User: The target is a peptidylprolyl isomerase, or possibly one domain of it: MLLGVQTTSAQQLSQDQSRPEVIAKTEAAKLTEALDLSGDQSRTIFRALVAKQVGYQKNVDGKDASSAAVIAEKKKIDAQLKDAMKKTLTDDQYSKWLKMNN

The starting design is a 77-residue minibinder: SDNMSVDELVDKLAELVRRDASYEEIAKYGDRLFDKVGSSKAFMKALKASPEMQELMDTPKGSYIMLAYSMNYDPNQ

This is the structural model for those sequences.
Amino acid sequence: MLLGVQTTSAQQLSQDQSRPEVIAKTEAAKLTEALDLSGDQSRTIFRALVAKQVGYQKNVDGKDASSAAVIAEKKKIDAQLKDAMKKTLTDDQYSKWLKMNN
Amino acid sequence: SDNMSVDELVDKLAELVRRDASYEEIAKYGDRLFDKVGSSKAFMKALKASPEMQELMDTPKGSYIMLAYSMNYDPNQ
């Protein structure tokens, strides 16, 4: 009984740290502090970051990074995030965000 | 205007969380509930009024809802 429960718990704990909303929460918290985001901005960006992470985990991570299909998927996901950031952030915040990623 | 009451939207969200629905589908109904109640504070109050939803808040999709609609809310609004 205990061995079976611990094996299941260990797998679920490992999956907990890779869950899109856990990763996105960490990323959104860093951006909130760095860019002085409002609550509405933080929540909108959090949802965009969840979408990015879902796309990465489904179509990018663990695959051949030099594959044309994988490169195209990553470019698409990154463009979708950039578009969400441009729509959500002020011009000054957006400029700061671009510098953080370059 | 939205035909579903606050209680009906919370029940729908609980159903979606329980069956591990996509983040996109959950956000669709989360947005409807948020539009109806008007604030993160009221959103959380509506969730906490549901015993079923309270049981689901610690699940992956339950925590997504809490973060998506109440992260960093301003208690003065």
């Amino acid at each position: 009984m205990l061995l079976g429960v611990q094996t299941t718990s260990a797998q679920q704990l490992s999956q907990d740290q890779s869950r899109p909303e856990v990763i996105a929460k960490t990323e959104a918290a860093k951006l909130t502090e760095a860019l002085d985001l409002s609550g509405d901005q933080s929540r909108t960006i959090f949802r965009a970051l969840v979408a990015k992470q879902v796309g990465y985990q489904k179509n990018v991570d663990g695959k051949d990074a030099s594959s044309a299909a994988v490169i195209a998927e990553k470019k698409k996901i990154d463009a979708q995030l950039k578009d969400a950031m441009k729509k959500t952030l002020t011009d000054d915040q957006y400029s700061k965000w671009l510098k953080m990623n370059n | 205007s939205d035909n579903m009451s606050v209680d009906e939207l919370v029940d729908k969200l609980a159903e979606l969380v329980r069956r591990d629905a996509s983040y996109e589908e959950i956000a669709k109904y989360g947005d409807r509930l948020f539009d109806k109640v008007g604030s993160s504070k009221a959103f959380m109050k509506a969730l906490k009024a549901s015993p079923e939803m309270q049981e689901l808040m610690d699940t992956p999709k339950g925590s997504y809802i809490m973060l998506a609609y109440s992260m960093n809310y301003d208690p003065n609004q």

How does it sit on the target?

Reply: Binder Tyr64, Leu67 and Ala68, in helix 5, gather around target Phe46 together with loop residue Met71, whose backbone hydrogen-bonds to target Arg43. Binder Pro60 rests against target Arg19, and Tyr23, in binder helix 2, meets target Val50 and Val54. These structures, like every change in binding discussed here, come from computation, not measurement.

User: Binder Ala68 lies against target Phe46 and Arg47. What does p.Ala68Pro do?

Reply: It scores far below the parent, meaning the best design so far. The variant has no reliable pose, plausibly because proline lacks a backbone NH and disturbs helix 5.

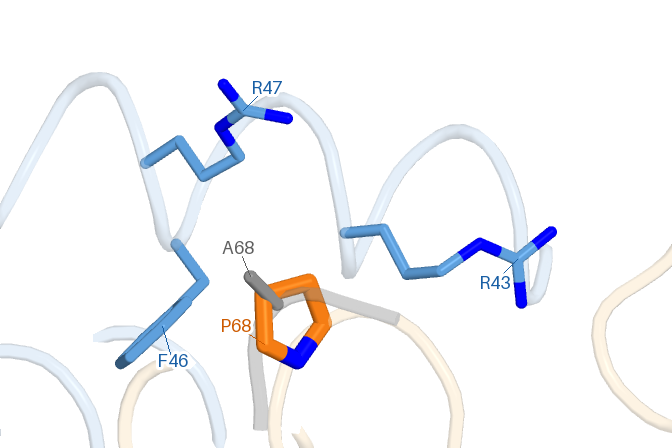
The p.Ala68Pro site, with the old side chain gray, the new one orange, and target Arg43, Phe46 and Arg47 blue. These views use one predicted model apiece and draw its polar contacts as dashes; only those that persist from model to model count as bonds in the text.

User: Next door, binder Leu67 touches target Lys25 and Phe46. How about p.Leu67Tyr?

Reply: That substitution is predicted to be harmful. Tyrosine keeps both partners and adds target Glu21 and Val22, so the contacts alone don't explain the drop.

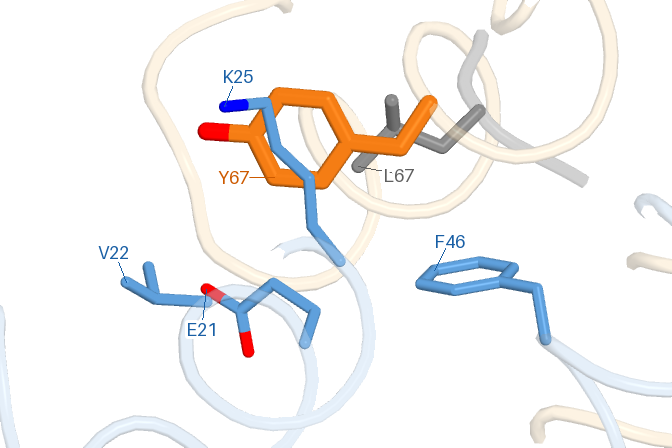
Binder p.Leu67Tyr with target Glu21, Val22, Lys25 and Phe46.

User: Tyr73, in a binder loop, only grazes target Arg43. What happens with p.Tyr73Arg?

Reply: It scores far below the parent, and the binder's placement becomes uncertain. A new positive charge near the target's arginine may be repelled.

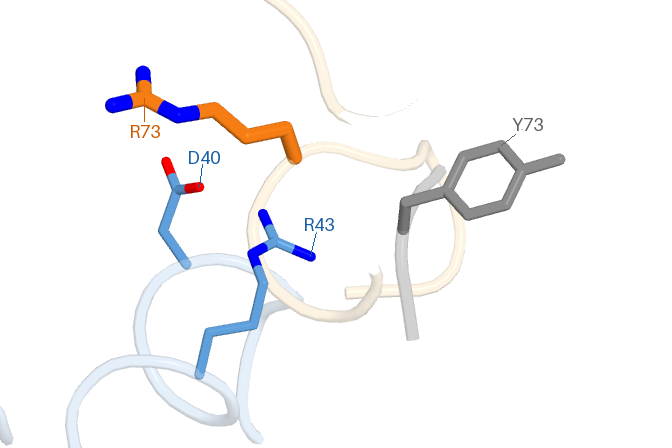
The p.Tyr73Arg variant laid onto the parent's pose, near target Asp40 and Arg43.

User: Ser40, in binder helix 3, also brushes target Arg43. And p.Ser40Glu?

Reply: On this parent it is predicted to be very harmful. Glutamate could in principle pair with arginine, but here it makes no lasting target contact. The size of the loss is unexplained.

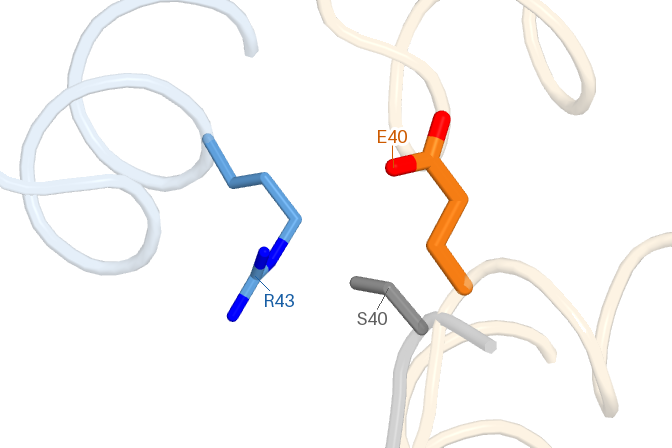
Binder p.Ser40Glu shown with target Arg43.

User: What of p.Tyr69Phe, where the helix 5 tyrosine lightly touches target Arg43 and Arg47?

Reply: This step scores far below the parent and gives no dependable pose. Only a hydroxyl is removed, which suggests that it matters to the binder's fold or to its approach to those arginines.

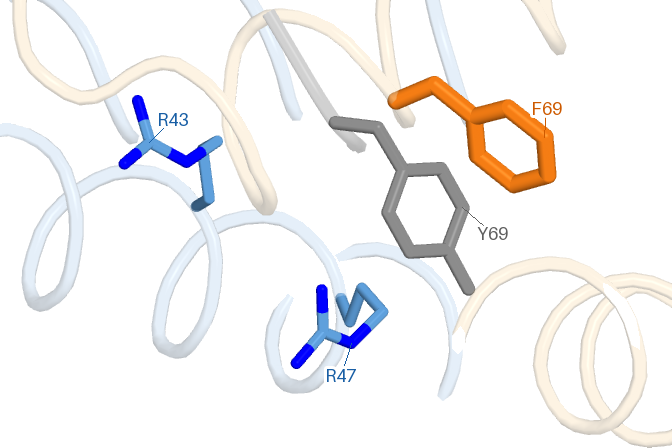
The p.Tyr69Phe variant placed on the parent's pose, with target Arg43 and Arg47.

User: Binder Tyr64 sits against target Phe46, Arg47 and Val50. How does p.Tyr64Met fare?

Reply: It is predicted to be strongly harmful, with no clear docking position. A flexible methionine probably cannot reproduce the particular fit of the tyrosine ring.

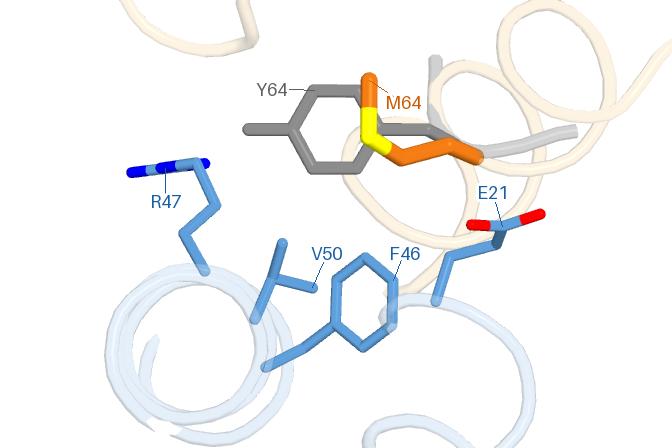
The p.Tyr64Met variant laid onto the parent's pose, with target Glu21, Phe46, Arg47 and Val50.

User: Back at binder Ala68, beside target Phe46 and Arg47, what about p.Ala68Phe?

Reply: It scores far below the parent, and no trustworthy pose emerges. The rigid ring may be hard to accommodate where the helix meets the target.

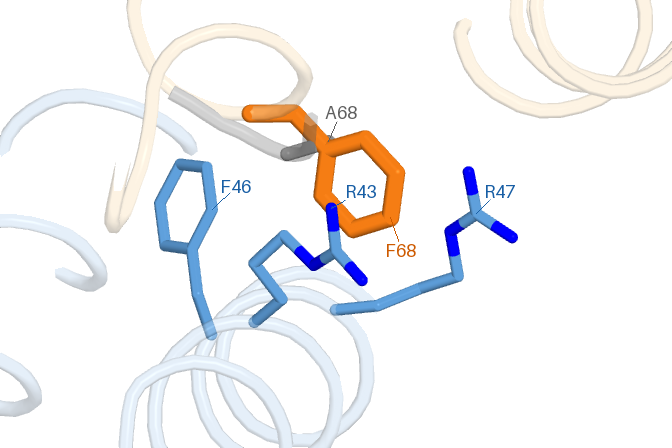
Binder p.Ala68Phe with target Arg43, Phe46 and Arg47.

User: And a polar residue in place of that same alanine, p.Ala68Asn?

Reply: That is also predicted to be very harmful. Asparagine touches target Arg43, Phe46 and Arg47, but binder Met71 loses its backbone hydrogen bond to target Arg43. The amide may displace the neighbouring loop, or be buried without a partner.

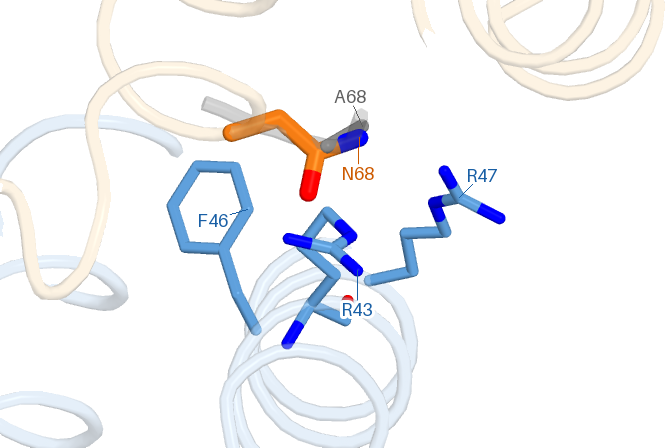
Binder p.Ala68Asn beside target Arg43, Phe46 and Arg47.

User: Binder Tyr23 contacts target Pro20, Val50 and Val54 and hydrogen-bonds to target Glu21. What does p.Tyr23Trp give?

Reply: It scores below the parent. The binder docks differently, with tryptophan against target Arg47, Ala48, Ala51 and Ala84. The larger ring, lacking the hydroxyl, probably suits the original site less well.

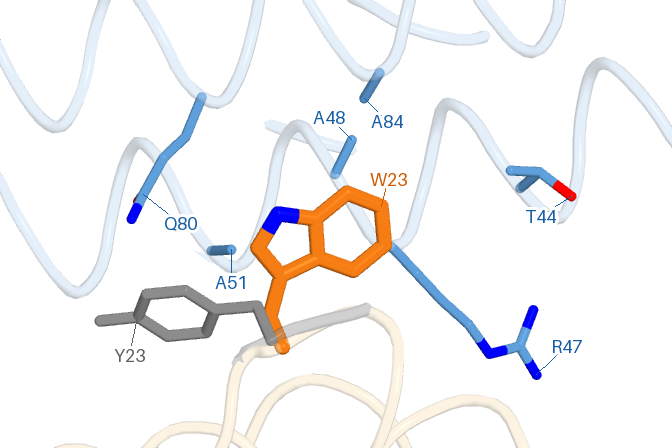
The p.Tyr23Trp site with the parent laid onto the new pose, including target Arg47, Ala48, Ala51 and Ala84.

User: How about p.Tyr64Trp, replacing the ring that meets target Phe46, Arg47 and Val50?

Reply: It is predicted to be severely harmful, leaving the pose unresolved. With methionine also disfavored, the position seems to need tyrosine's shape or hydroxyl, beyond a hydrophobic or aromatic character.

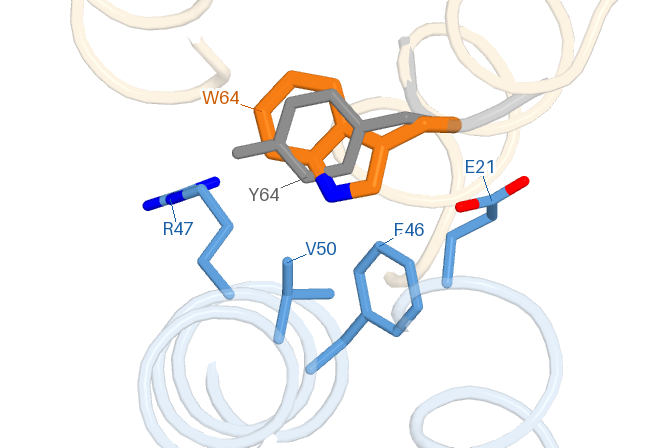
The p.Tyr64Trp variant overlaid on the parent's pose, with target Glu21, Phe46, Arg47 and Val50.

User: Pro60, at the start of binder helix 5, leans on target Arg19. What follows from p.Pro60Gln?

Reply: The variant scores far below the parent and cannot be placed reliably. Proline's rigidity may help set up that end of the helix.

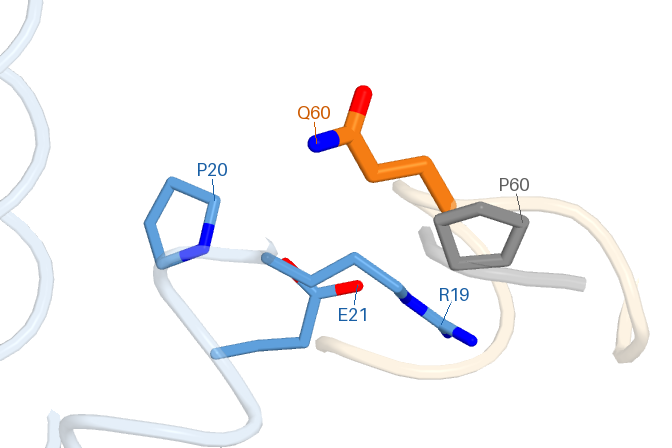
Binder p.Pro60Gln with target Arg19, Pro20 and Glu21.

User: Lys45, in binder helix 3, has no regular contact with the target. And p.Lys45Gln?

Reply: It is predicted to be harmless, but brings no gain. Glutamine doesn't engage the target either, which likely explains the indifference. The starting design remains the parent.

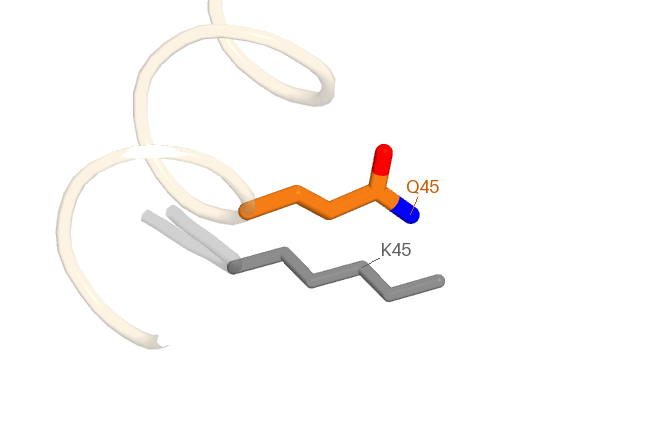
The p.Lys45Gln site, with no target residue near enough to draw.

User: Ala27, in binder helix 2, also lacks a stable target contact. What does p.Ala27Asp do?

Reply: It scores above the parent and is carried forward. Aspartate lies against target Arg47 and forms a salt bridge with it, the likely source of the gain. The pose also shifts: the backbones of binder Asp58 and Thr59 now hydrogen-bond to target Arg19, and binder Ser63 meets target Glu21. In exchange, binder Tyr23 loses its contact with target Pro20 and its hydrogen bond to target Glu21, and binder Pro60 leaves target Arg19.

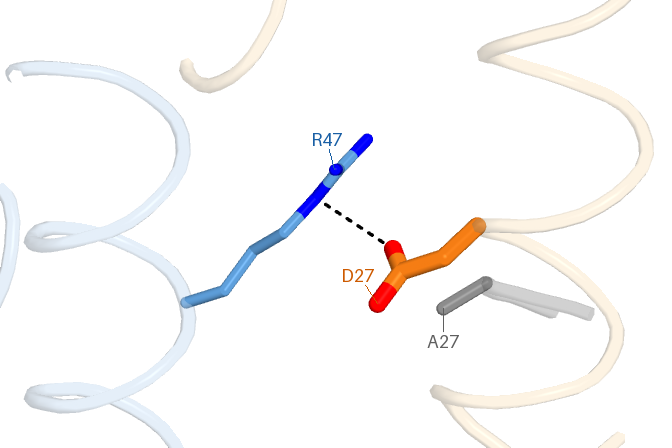
Binder p.Ala27Asp shown with target Arg47.

User: In this new parent, Asp31 of binder helix 2 also has a salt bridge to target Arg47. How about p.Asp31Trp?

Reply: That step is predicted to be very harmful. Tryptophan touches the arginine but cannot pair with its charge. Binder Asp27 stops packing against it, and both backbone hydrogen bonds to target Arg19 go, suggesting that the lost bridge helps hold the whole pose.

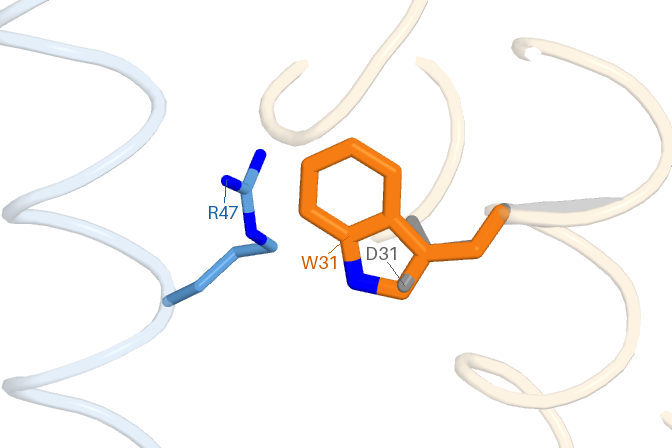
The p.Asp31Trp site with the parent laid onto the new pose, beside target Arg47.

User: Binder Met71 has no persistent target contact in the current parent. What about p.Met71Phe?

Reply: It is predicted to be helpful, and the variant becomes the parent. Phenylalanine settles among target Lys25, Ala28, Ser42, Arg43 and Phe46. A flat, rigid ring probably fills this patch more steadily than methionine does.

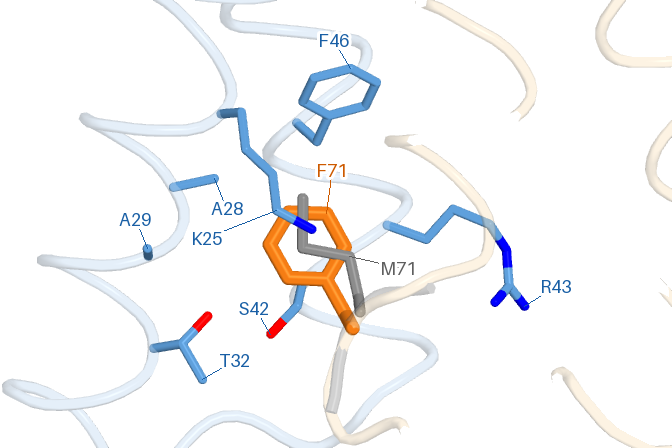
Binder p.Met71Phe with target Lys25, Ala28, Ala29, Thr32, Ser42, Arg43 and Phe46.

User: Phe34, in binder helix 2, rests on target Arg43. How does p.Phe34Tyr compare?

Reply: It scores about level with the parent and isn't kept. Tyrosine makes the same contact, so the hydroxyl appears to add little.

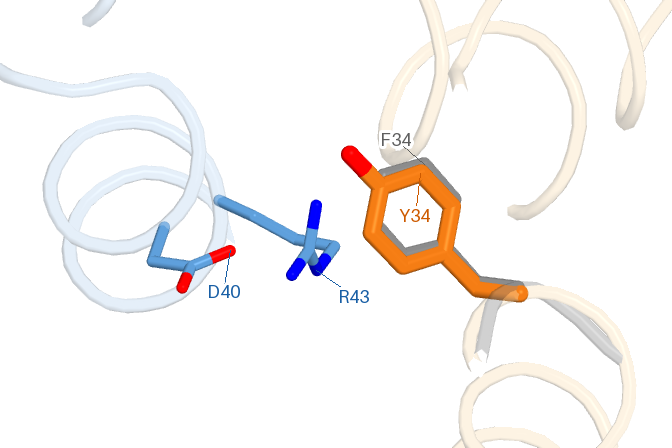
The p.Phe34Tyr site with the parent placed on the new pose, near target Asp40 and Arg43.

User: Binder Ser40 now makes no lasting target contact. What does p.Ser40Glu do on this parent?

Reply: This time it scores above the parent and is retained. Glutamate forms a salt bridge with target Arg43, and binder Ser70 gains a backbone hydrogen bond to target Lys25. The same substitution scores far below the starting design when made there, so p.Ala27Asp, p.Met71Phe or both probably bring the two charges within reach.

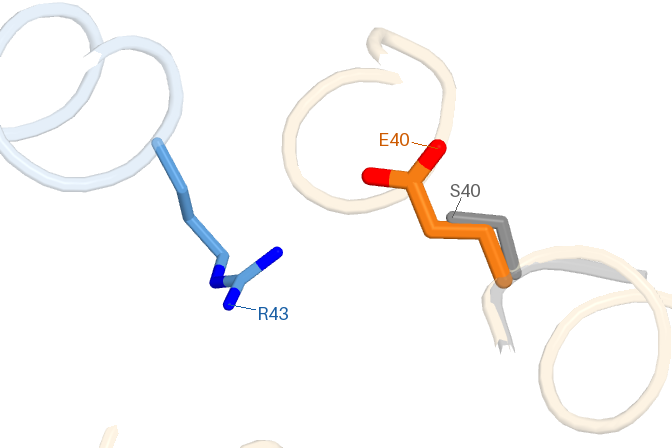
The p.Ser40Glu site with the parent laid onto the new pose, beside target Arg43.

User: Binder Ala68 now touches target Arg43 and Phe46. And p.Ala68Met?

Reply: It is predicted to be harmless, without improving on the parent, so alanine stays. Methionine adds a contact with target Arg47 while binder Tyr69 loses its hydrogen bond to that residue, perhaps an even trade. Size alone therefore seems not to govern this position, though the tolerance could reflect either methionine's flexibility or the changed parent.

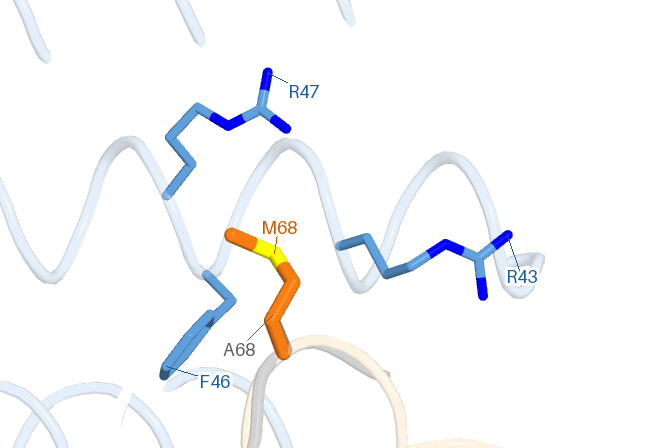
Binder p.Ala68Met with target Arg43, Phe46 and Arg47.

User: Which design is best overall?

Reply: The one carrying p.Ala27Asp, p.Ser40Glu and p.Met71Phe. It scores far above the starting design, and its interface is predicted with confidence: SDNMSVDELVDKLAELVRRDASYEEIDKYGDRLFDKVGSEKAFMKALKASPEMQELMDTPKGSYIMLAYSFNYDPNQ

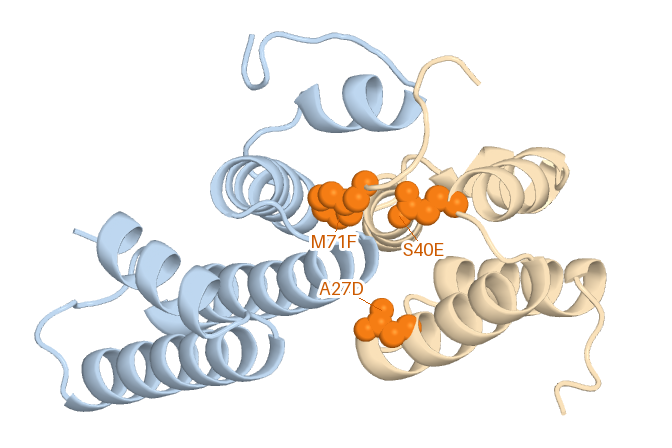
The whole final complex, with the target pale blue, the binder pale orange and the side chains that differ from the start as orange spheres.

User: What does this target want from a binder?

Reply: The predictions favor a hydrophobic centre bordered by acidic residues. Binder Tyr64, Leu67, Ala68 and Phe71 surround target Phe46, with a ring preferred over methionine at 71, while binder Tyr23 covers target Val50 and Val54. At the border, binder Asp27 and Asp31 pair with target Arg47, and binder Glu40 pairs with target Arg43 once the pose allows it. Hydrogen bonds complete the site, from binder Asp58 and Thr59 to target Arg19, binder Ser63 to target Glu21, binder Leu67 and Ser70 to target Lys25, and binder Tyr69 to target Arg47.

On the binder, the predictions also favor keeping Pro60 and the tyrosines at 64 and 69. They disfavor bulkier aromatics at 23, 64 and 67, tryptophan in place of the acid at 31, and arginine at 73. Proline, phenylalanine and asparagine at 68 are disfavored too, at least in the starting design.